Student: What is the target, and where does the binder sit on it?

Tutor: It is a bacterial phage tail protein, possibly just one domain of it. The site is mostly strands and loops, with hydrophobic side chains alongside charged ones. Every structure and binding effect we discuss is inferred by computation, not observed.

Student: The target sequence is: MTTKIIAVSGGFYFFGTEVKAPDGYVSLKSAAMFGGFGGGKGLPGVSRGDKSATVTLDRFDADEELFFPLTAVFAVMPSIDLYAFKGTTIR

The starting binder, a nanobody, is: EVQLVESGGGLVQAGGSLRLFCAASGFTLGNSLMAWLRQAPGKRREWVALIAGDVPLAYADSVKDRFTISRDNAKNTVSLQMNSLKPEDTAIYFCARRLSDGSWLWGQGTQVTVSS

How are they numbered?

Tutor: Sequentially along each chain, without an antibody numbering scheme. Each round changes the working design, the best binder so far, and is judged against it.

Student: The first round puts serine in place of Gly30, glycine in place of Ala52 and phenylalanine in place of Trp104. Should that combination be avoided?

Tutor: Yes, predicted binding drops. Of the three, only Ala52 in CDR2 has a steady contact beforehand, against the target's Phe12. Glycine removes its methyl group, which may matter, but the variant cannot be placed reliably and no single change can be blamed.

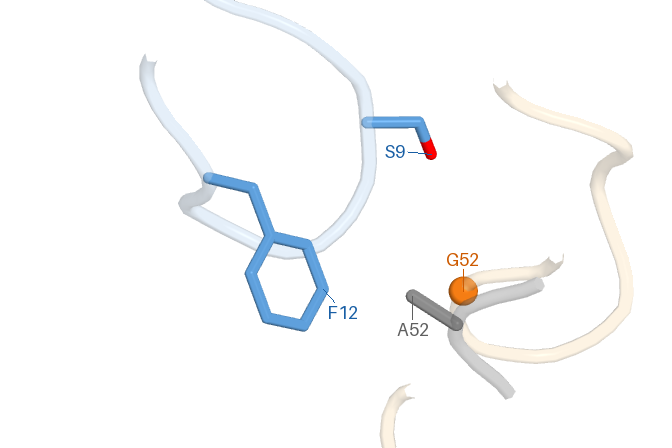
Glycine in place of Ala52 near target Ser9 and Phe12, with the old side chain gray, the new residue orange and the target blue. Throughout, dashed lines are the polar contacts of just the one model drawn; the text follows the consensus of the predictions, so the two can differ.

Student: What does threonine in place of Val55 do to affinity?

Tutor: Nothing meaningful; predicted affinity holds steady. This CDR2 valine rests against the target's Ser9. Threonine, similar in shape, keeps that contact and also reaches the target's Ala72 without evident benefit, so valine stays.

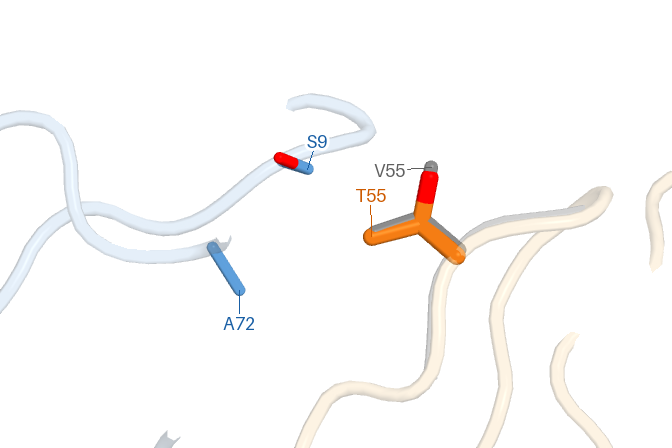
Threonine in place of Val55, beside target Ser9 and Ala72.

Student: With tyrosine in place of Leu33, glycine in place of Ala52 and phenylalanine in place of Trp104, is binding better, worse or the same?

Tutor: Worse, by prediction. Leu33 in CDR1 lies against the target's Phe12 and Met33, where tyrosine might be too bulky. However, no dependable complex emerges, and the other two changes also appear in the first round's loss, so tyrosine need not be responsible.

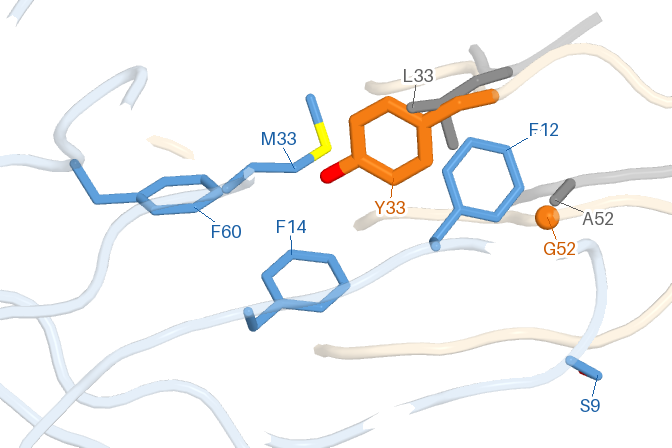
Tyrosine in place of Leu33 and glycine in place of Ala52, near target Phe12, Phe14 and Met33.

Student: Would aspartate in place of Ser103 compromise the binder's hold?

Tutor: Unlikely; the modelled hold stays about the same. Neither residue at this CDR3 position engages the target steadily, which probably explains why the added charge matters little. The change is not kept.

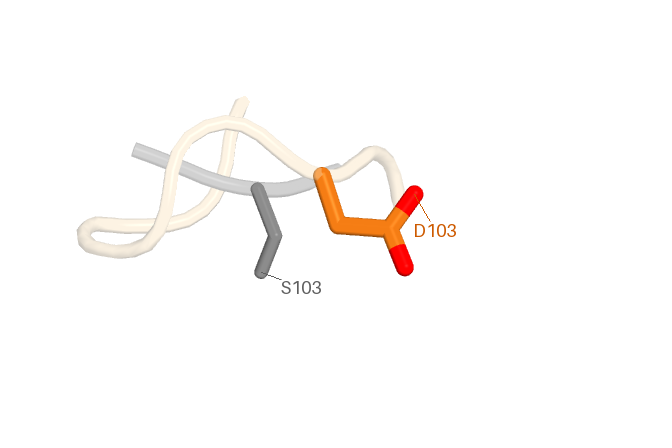
Aspartate in place of Ser103, with no target residue close enough to draw.

Student: Should glycine in place of Ala58 be avoided?

Tutor: Yes, binding is expected to fall. This CDR2 alanine nestles against the target's Leu66 and Phe68, while the glycine variant has no reliable placement. Losing the methyl group plausibly leaves a gap and loosens the backbone.

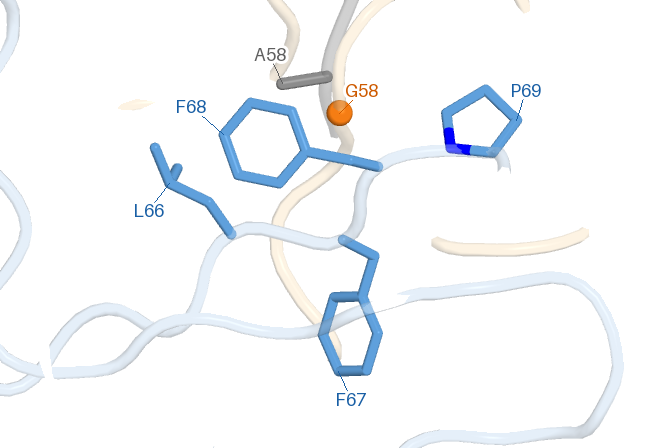
Glycine in place of Ala58, with target Leu66, Phe67, Phe68 and Pro69.

Student: How does arginine in place of Gly102 affect affinity?

Tutor: Computed affinity hardly moves. In CDR3, Gly102 only grazes the target's Asp58 and Arg91. Arginine lies against the target's Gly35 and Arg91 and hydrogen-bonds to the Gly35 backbone, yet those contacts bring no clear gain. The starting binder remains the working design.

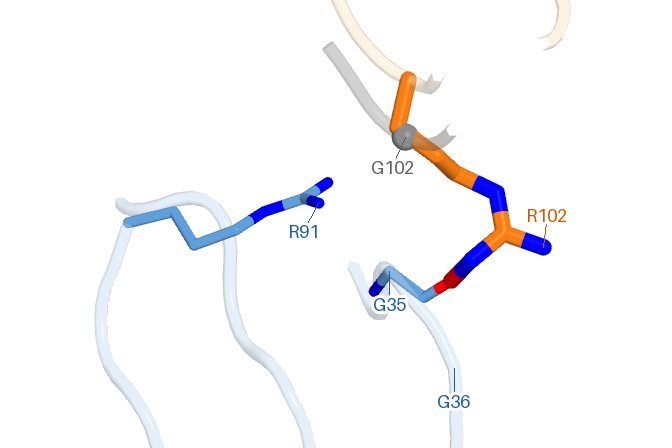
Arginine in place of Gly102, with target Gly35, Gly36 and Arg91.

Student: Take asparagine in place of Asp54, threonine in place of Val55 and isoleucine in place of Tyr59. Better, worse or the same?

Tutor: Far better in predicted binding, and all three CDR2 changes enter the working design. Position 54 has no steady contact before or after, Thr55 only brushes the target's Ser9 and Ala72, and Ile59 keeps tyrosine's backbone hydrogen bond to the target's Phe67.

Elsewhere, binder Ala60 and Ser62 gain contacts with target Glu64, and binder Asp61 with target Glu65. Binder Ala52, Lys64 and Asp65 ease away from target Phe12, Pro22 and Tyr25, respectively. This suggests that the binder settles differently, though no one change can take the credit.

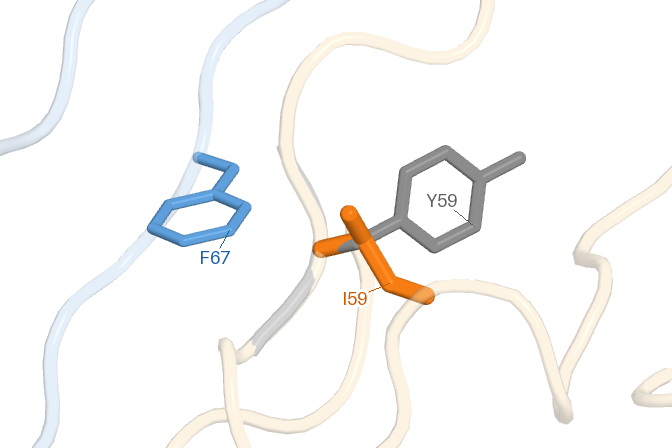
Isoleucine in place of Tyr59, beside target Phe67.

Student: Would methionine in place of Leu50, isoleucine in place of Arg98 and arginine in place of Trp104 compromise the hold?

Tutor: Yes, severely, the prediction says. In the working design, Leu50 meets target Phe14. Arg98 forms a salt bridge with target Asp58 and a hydrogen bond to the target's Phe34 backbone. Trp104 also hydrogen-bonds to that aspartate, and both CDR3 residues lean on target Met33. Disrupting this network is a plausible cause, but the variant gives no trustworthy structure to check.

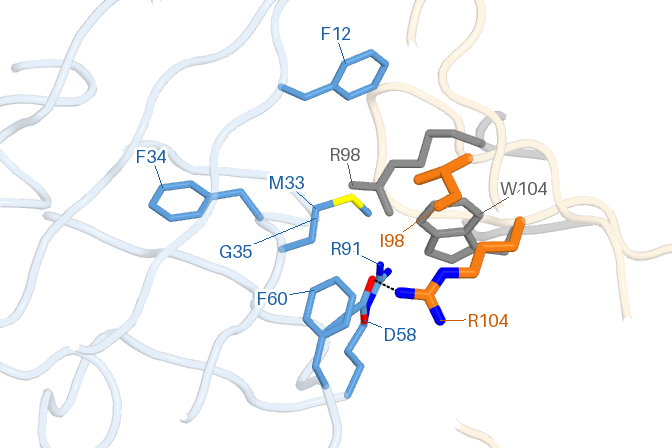
Isoleucine in place of Arg98 and arginine in place of Trp104, near target Met33, Phe34 and Asp58.

Student: Should a designer avoid combining methionine in place of Ala52, valine in place of Ile59 and leucine in place of Gly102?

Tutor: Yes, predicted binding drops sharply. Met52 presses on the target's Gly10 and Phe12, where alanine makes only glancing contact. Val59 and Leu102 preserve the backbone hydrogen bonds to target Phe67 and Arg91, and the leucine adds contact with target Gly35. These contacts do not explain the loss.

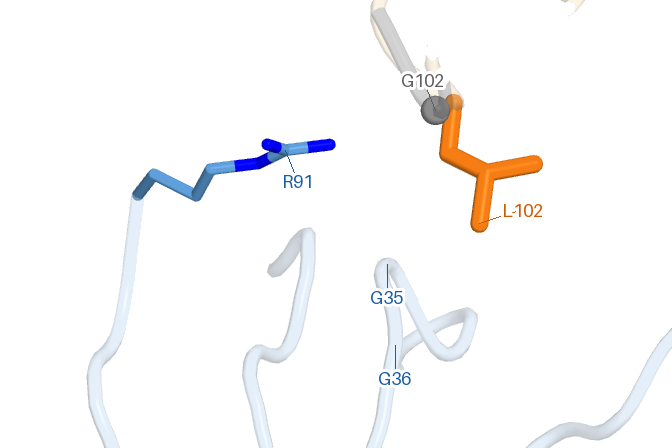
Leucine in place of Gly102, with target Gly35, Gly36 and Arg91.

Student: What do valine in place of Leu33, glycine in place of Leu50 and asparagine in place of Ser103 do to affinity?

Tutor: They greatly lower the computed affinity. Val33 still reaches target Phe12 but loses Met33, and Gly50 gives up target Phe14. Asn103 gains a hydrogen bond to target Arg91 and, among other shifts, binder Trp47 now meets Phe14. Thinner cover over the hydrophobic patch probably outweighs those gains.

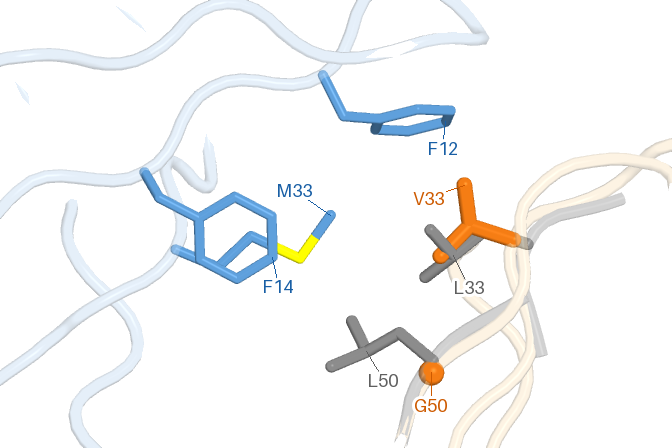
Valine in place of Leu33 and glycine in place of Leu50, with target Phe12, Phe14 and Met33.

Student: How does a variant with methionine in place of Leu50, glutamate in place of Ile59 and threonine in place of Arg98 compare with the working design?

Tutor: It is predicted to bind far worse, and its position on the target is uncertain. Threonine cannot reproduce Arg98's salt bridge to target Asp58, and glutamate brings a charge near target Phe67. Either could hurt, as could replacing the leucine against target Phe14.

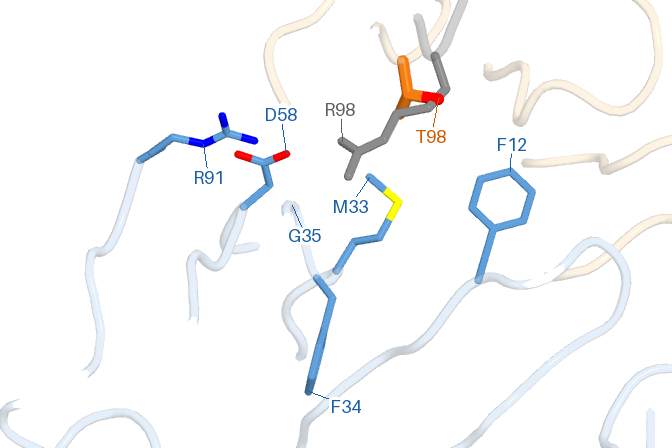
Threonine in place of Arg98, near target Met33, Phe34, Asp58 and Arg91.

Student: Would glycine in place of Ala52, on its own, compromise the hold?

Tutor: Yes, the modelled hold weakens. Alanine only skims the target's Ser9 and Phe12, and glycine makes no lasting contact. Even that light touch may help, or alanine may keep CDR2 less flexible.

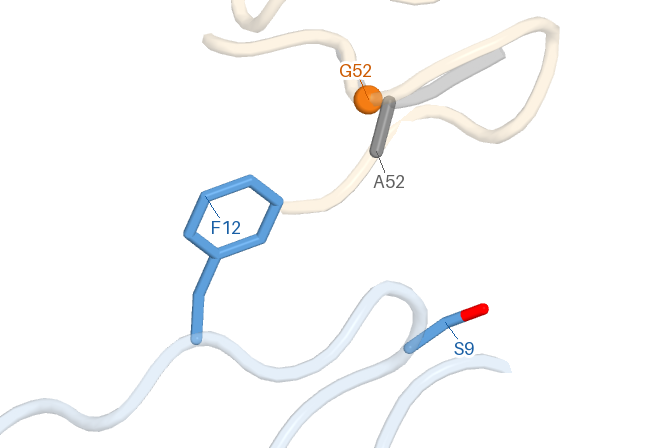
Glycine in place of Ala52, beside target Ser9 and Phe12.

Student: Should arginine in place of Gly102 be avoided in the present working design?

Tutor: No, it boosts predicted binding and is carried forward. Arginine retains glycine's backbone hydrogen bond to target Arg91 and lies along target Gly35 and Gly36, whose lack of side chains may leave it room. Binder Trp47 also gains a hydrogen bond to the target's Ala31 backbone, and binder Ala58 gains contact with target Leu66. The same change is neutral in the starting binder, so its value seems to depend on the CDR2 changes.

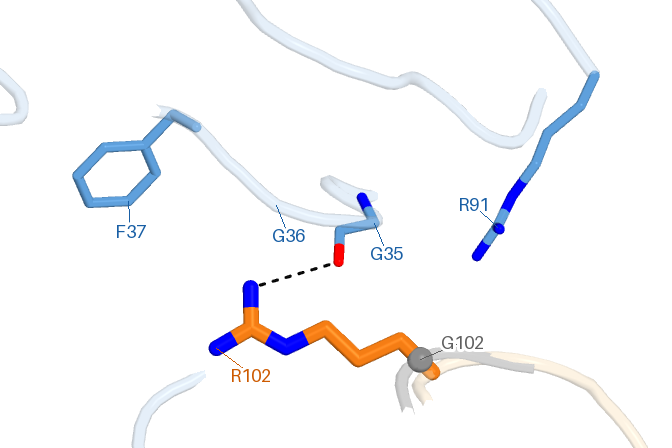
Arginine in place of Gly102, with target Gly35, Gly36, Phe37 and Arg91.

Student: What does leucine in place of Pro56 do to affinity?

Tutor: It raises the expected affinity and joins the working design. This CDR2 proline scarcely reaches the target's Pro69 and Ala72, whereas leucine settles against Pro69. A longer hydrophobic side chain probably covers that ring better. The gain comes despite binder Asp61 moving near the similarly charged target Glu64.

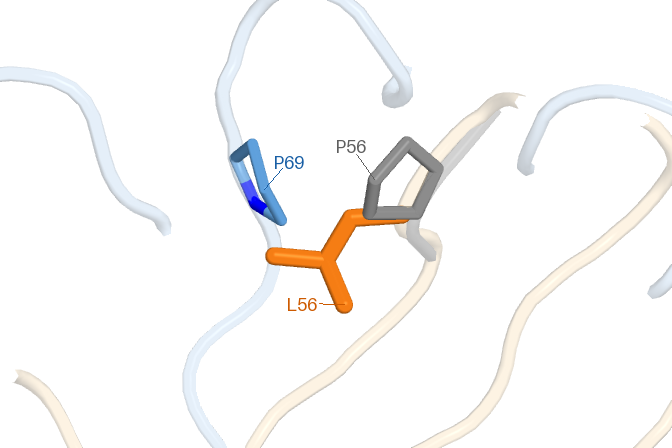
Leucine in place of Pro56, beside target Pro69.

Student: Is binding better, worse or the same with phenylalanine in place of Leu33, glycine in place of Leu57 and serine in place of Arg98?

Tutor: Far worse, as computed, with no convincing bound arrangement. Glycine removes the side chain that meets target Val8 and Ser9, serine cannot form the salt bridge to target Asp58, and phenylalanine may crowd target Phe12 and Met33. Their effects cannot be separated.

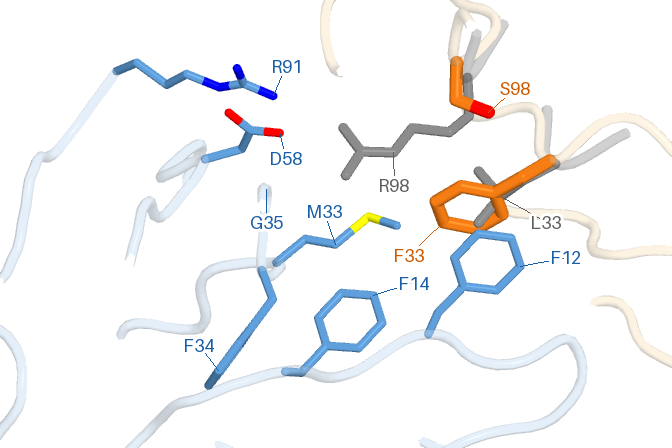
Serine in place of Arg98 and phenylalanine in place of Leu33, laid onto the earlier design's pose near target Phe12, Met33 and Asp58.

Student: Is glutamine in place of Ala58 likely to compromise the hold?

Tutor: Yes, the predicted loss is large. Alanine fits against the target's Leu66 and Phe68, and glutamine is probably too long and polar for that spot, though the variant cannot be positioned with confidence. Since glycine also loses, a methyl group seems a good match.

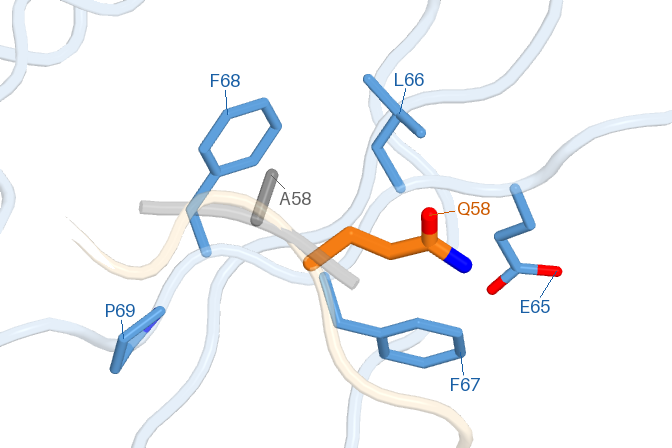
Glutamine in place of Ala58, near target Leu66, Phe67 and Phe68.

Student: Should alanine in place of Ile59 be avoided?

Tutor: Yes, modelled binding declines. The backbone hydrogen bond to target Phe67 survives, so the contacts offer no clear explanation. Isoleucine favors an extended strand more than alanine does, which might support that pairing. Tyrosine and valine also suit strands, but their comparisons with isoleucine involve other changes.

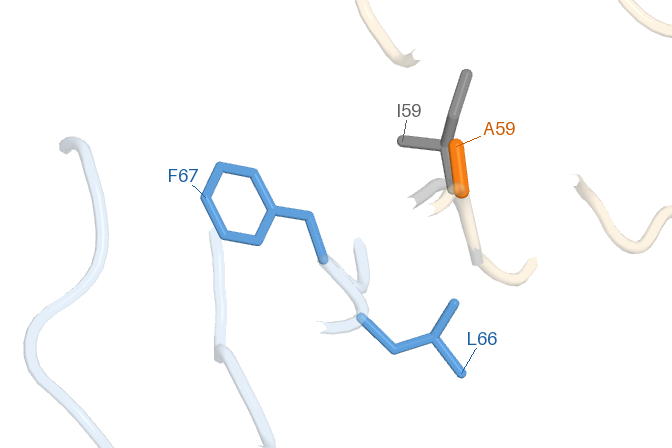
Alanine in place of Ile59, with target Leu66 and Phe67.

Student: Which design is best overall?

Tutor: The one carrying Asn54, Thr55, Leu56, Ile59 and Arg102. It is predicted to bind far better than the start, with a confidently modelled interface. Its sequence is: EVQLVESGGGLVQAGGSLRLFCAASGFTLGNSLMAWLRQAPGKRREWVALIAGNTLLAIADSVKDRFTISRDNAKNTVSLQMNSLKPEDTAIYFCARRLSDRSWLWGQGTQVTVSS

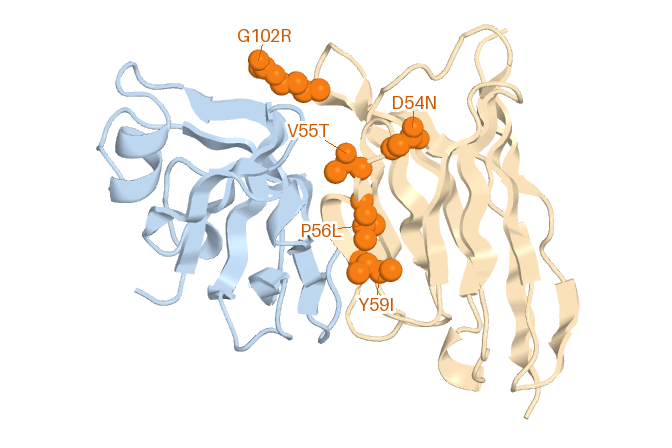
The whole final complex, with the target pale blue, the binder pale orange and side chains that differ from the start as orange spheres.

Student: So what does this target want from a binder?

Tutor: The predictions favor well-fitted hydrophobic side chains: binder Leu33 on target Phe12 and Met33, Leu50 on Phe14, Leu56 on Pro69, Leu57 on Val8 and Ser9, and the small Ala58 on Leu66 and Phe68. Binder Ile59 and Asp61 pair backbone to backbone with target Phe67 and Glu65, while the binder's framework residues Leu37, Trp47 and Trp106, never varied here, cover target Phe60.

In CDR3, they favor Arg98 and Trp104 as polar partners for target Asp58 and, with the revised CDR2, a long arginine at 102 beside target Gly35.

Single changes argue against glycine at binder position 52, glycine or glutamine at 58, and alanine at 59. Combined changes suggest, less directly, that a designer should avoid shrinking the interface leucines or giving up Arg98's salt bridge.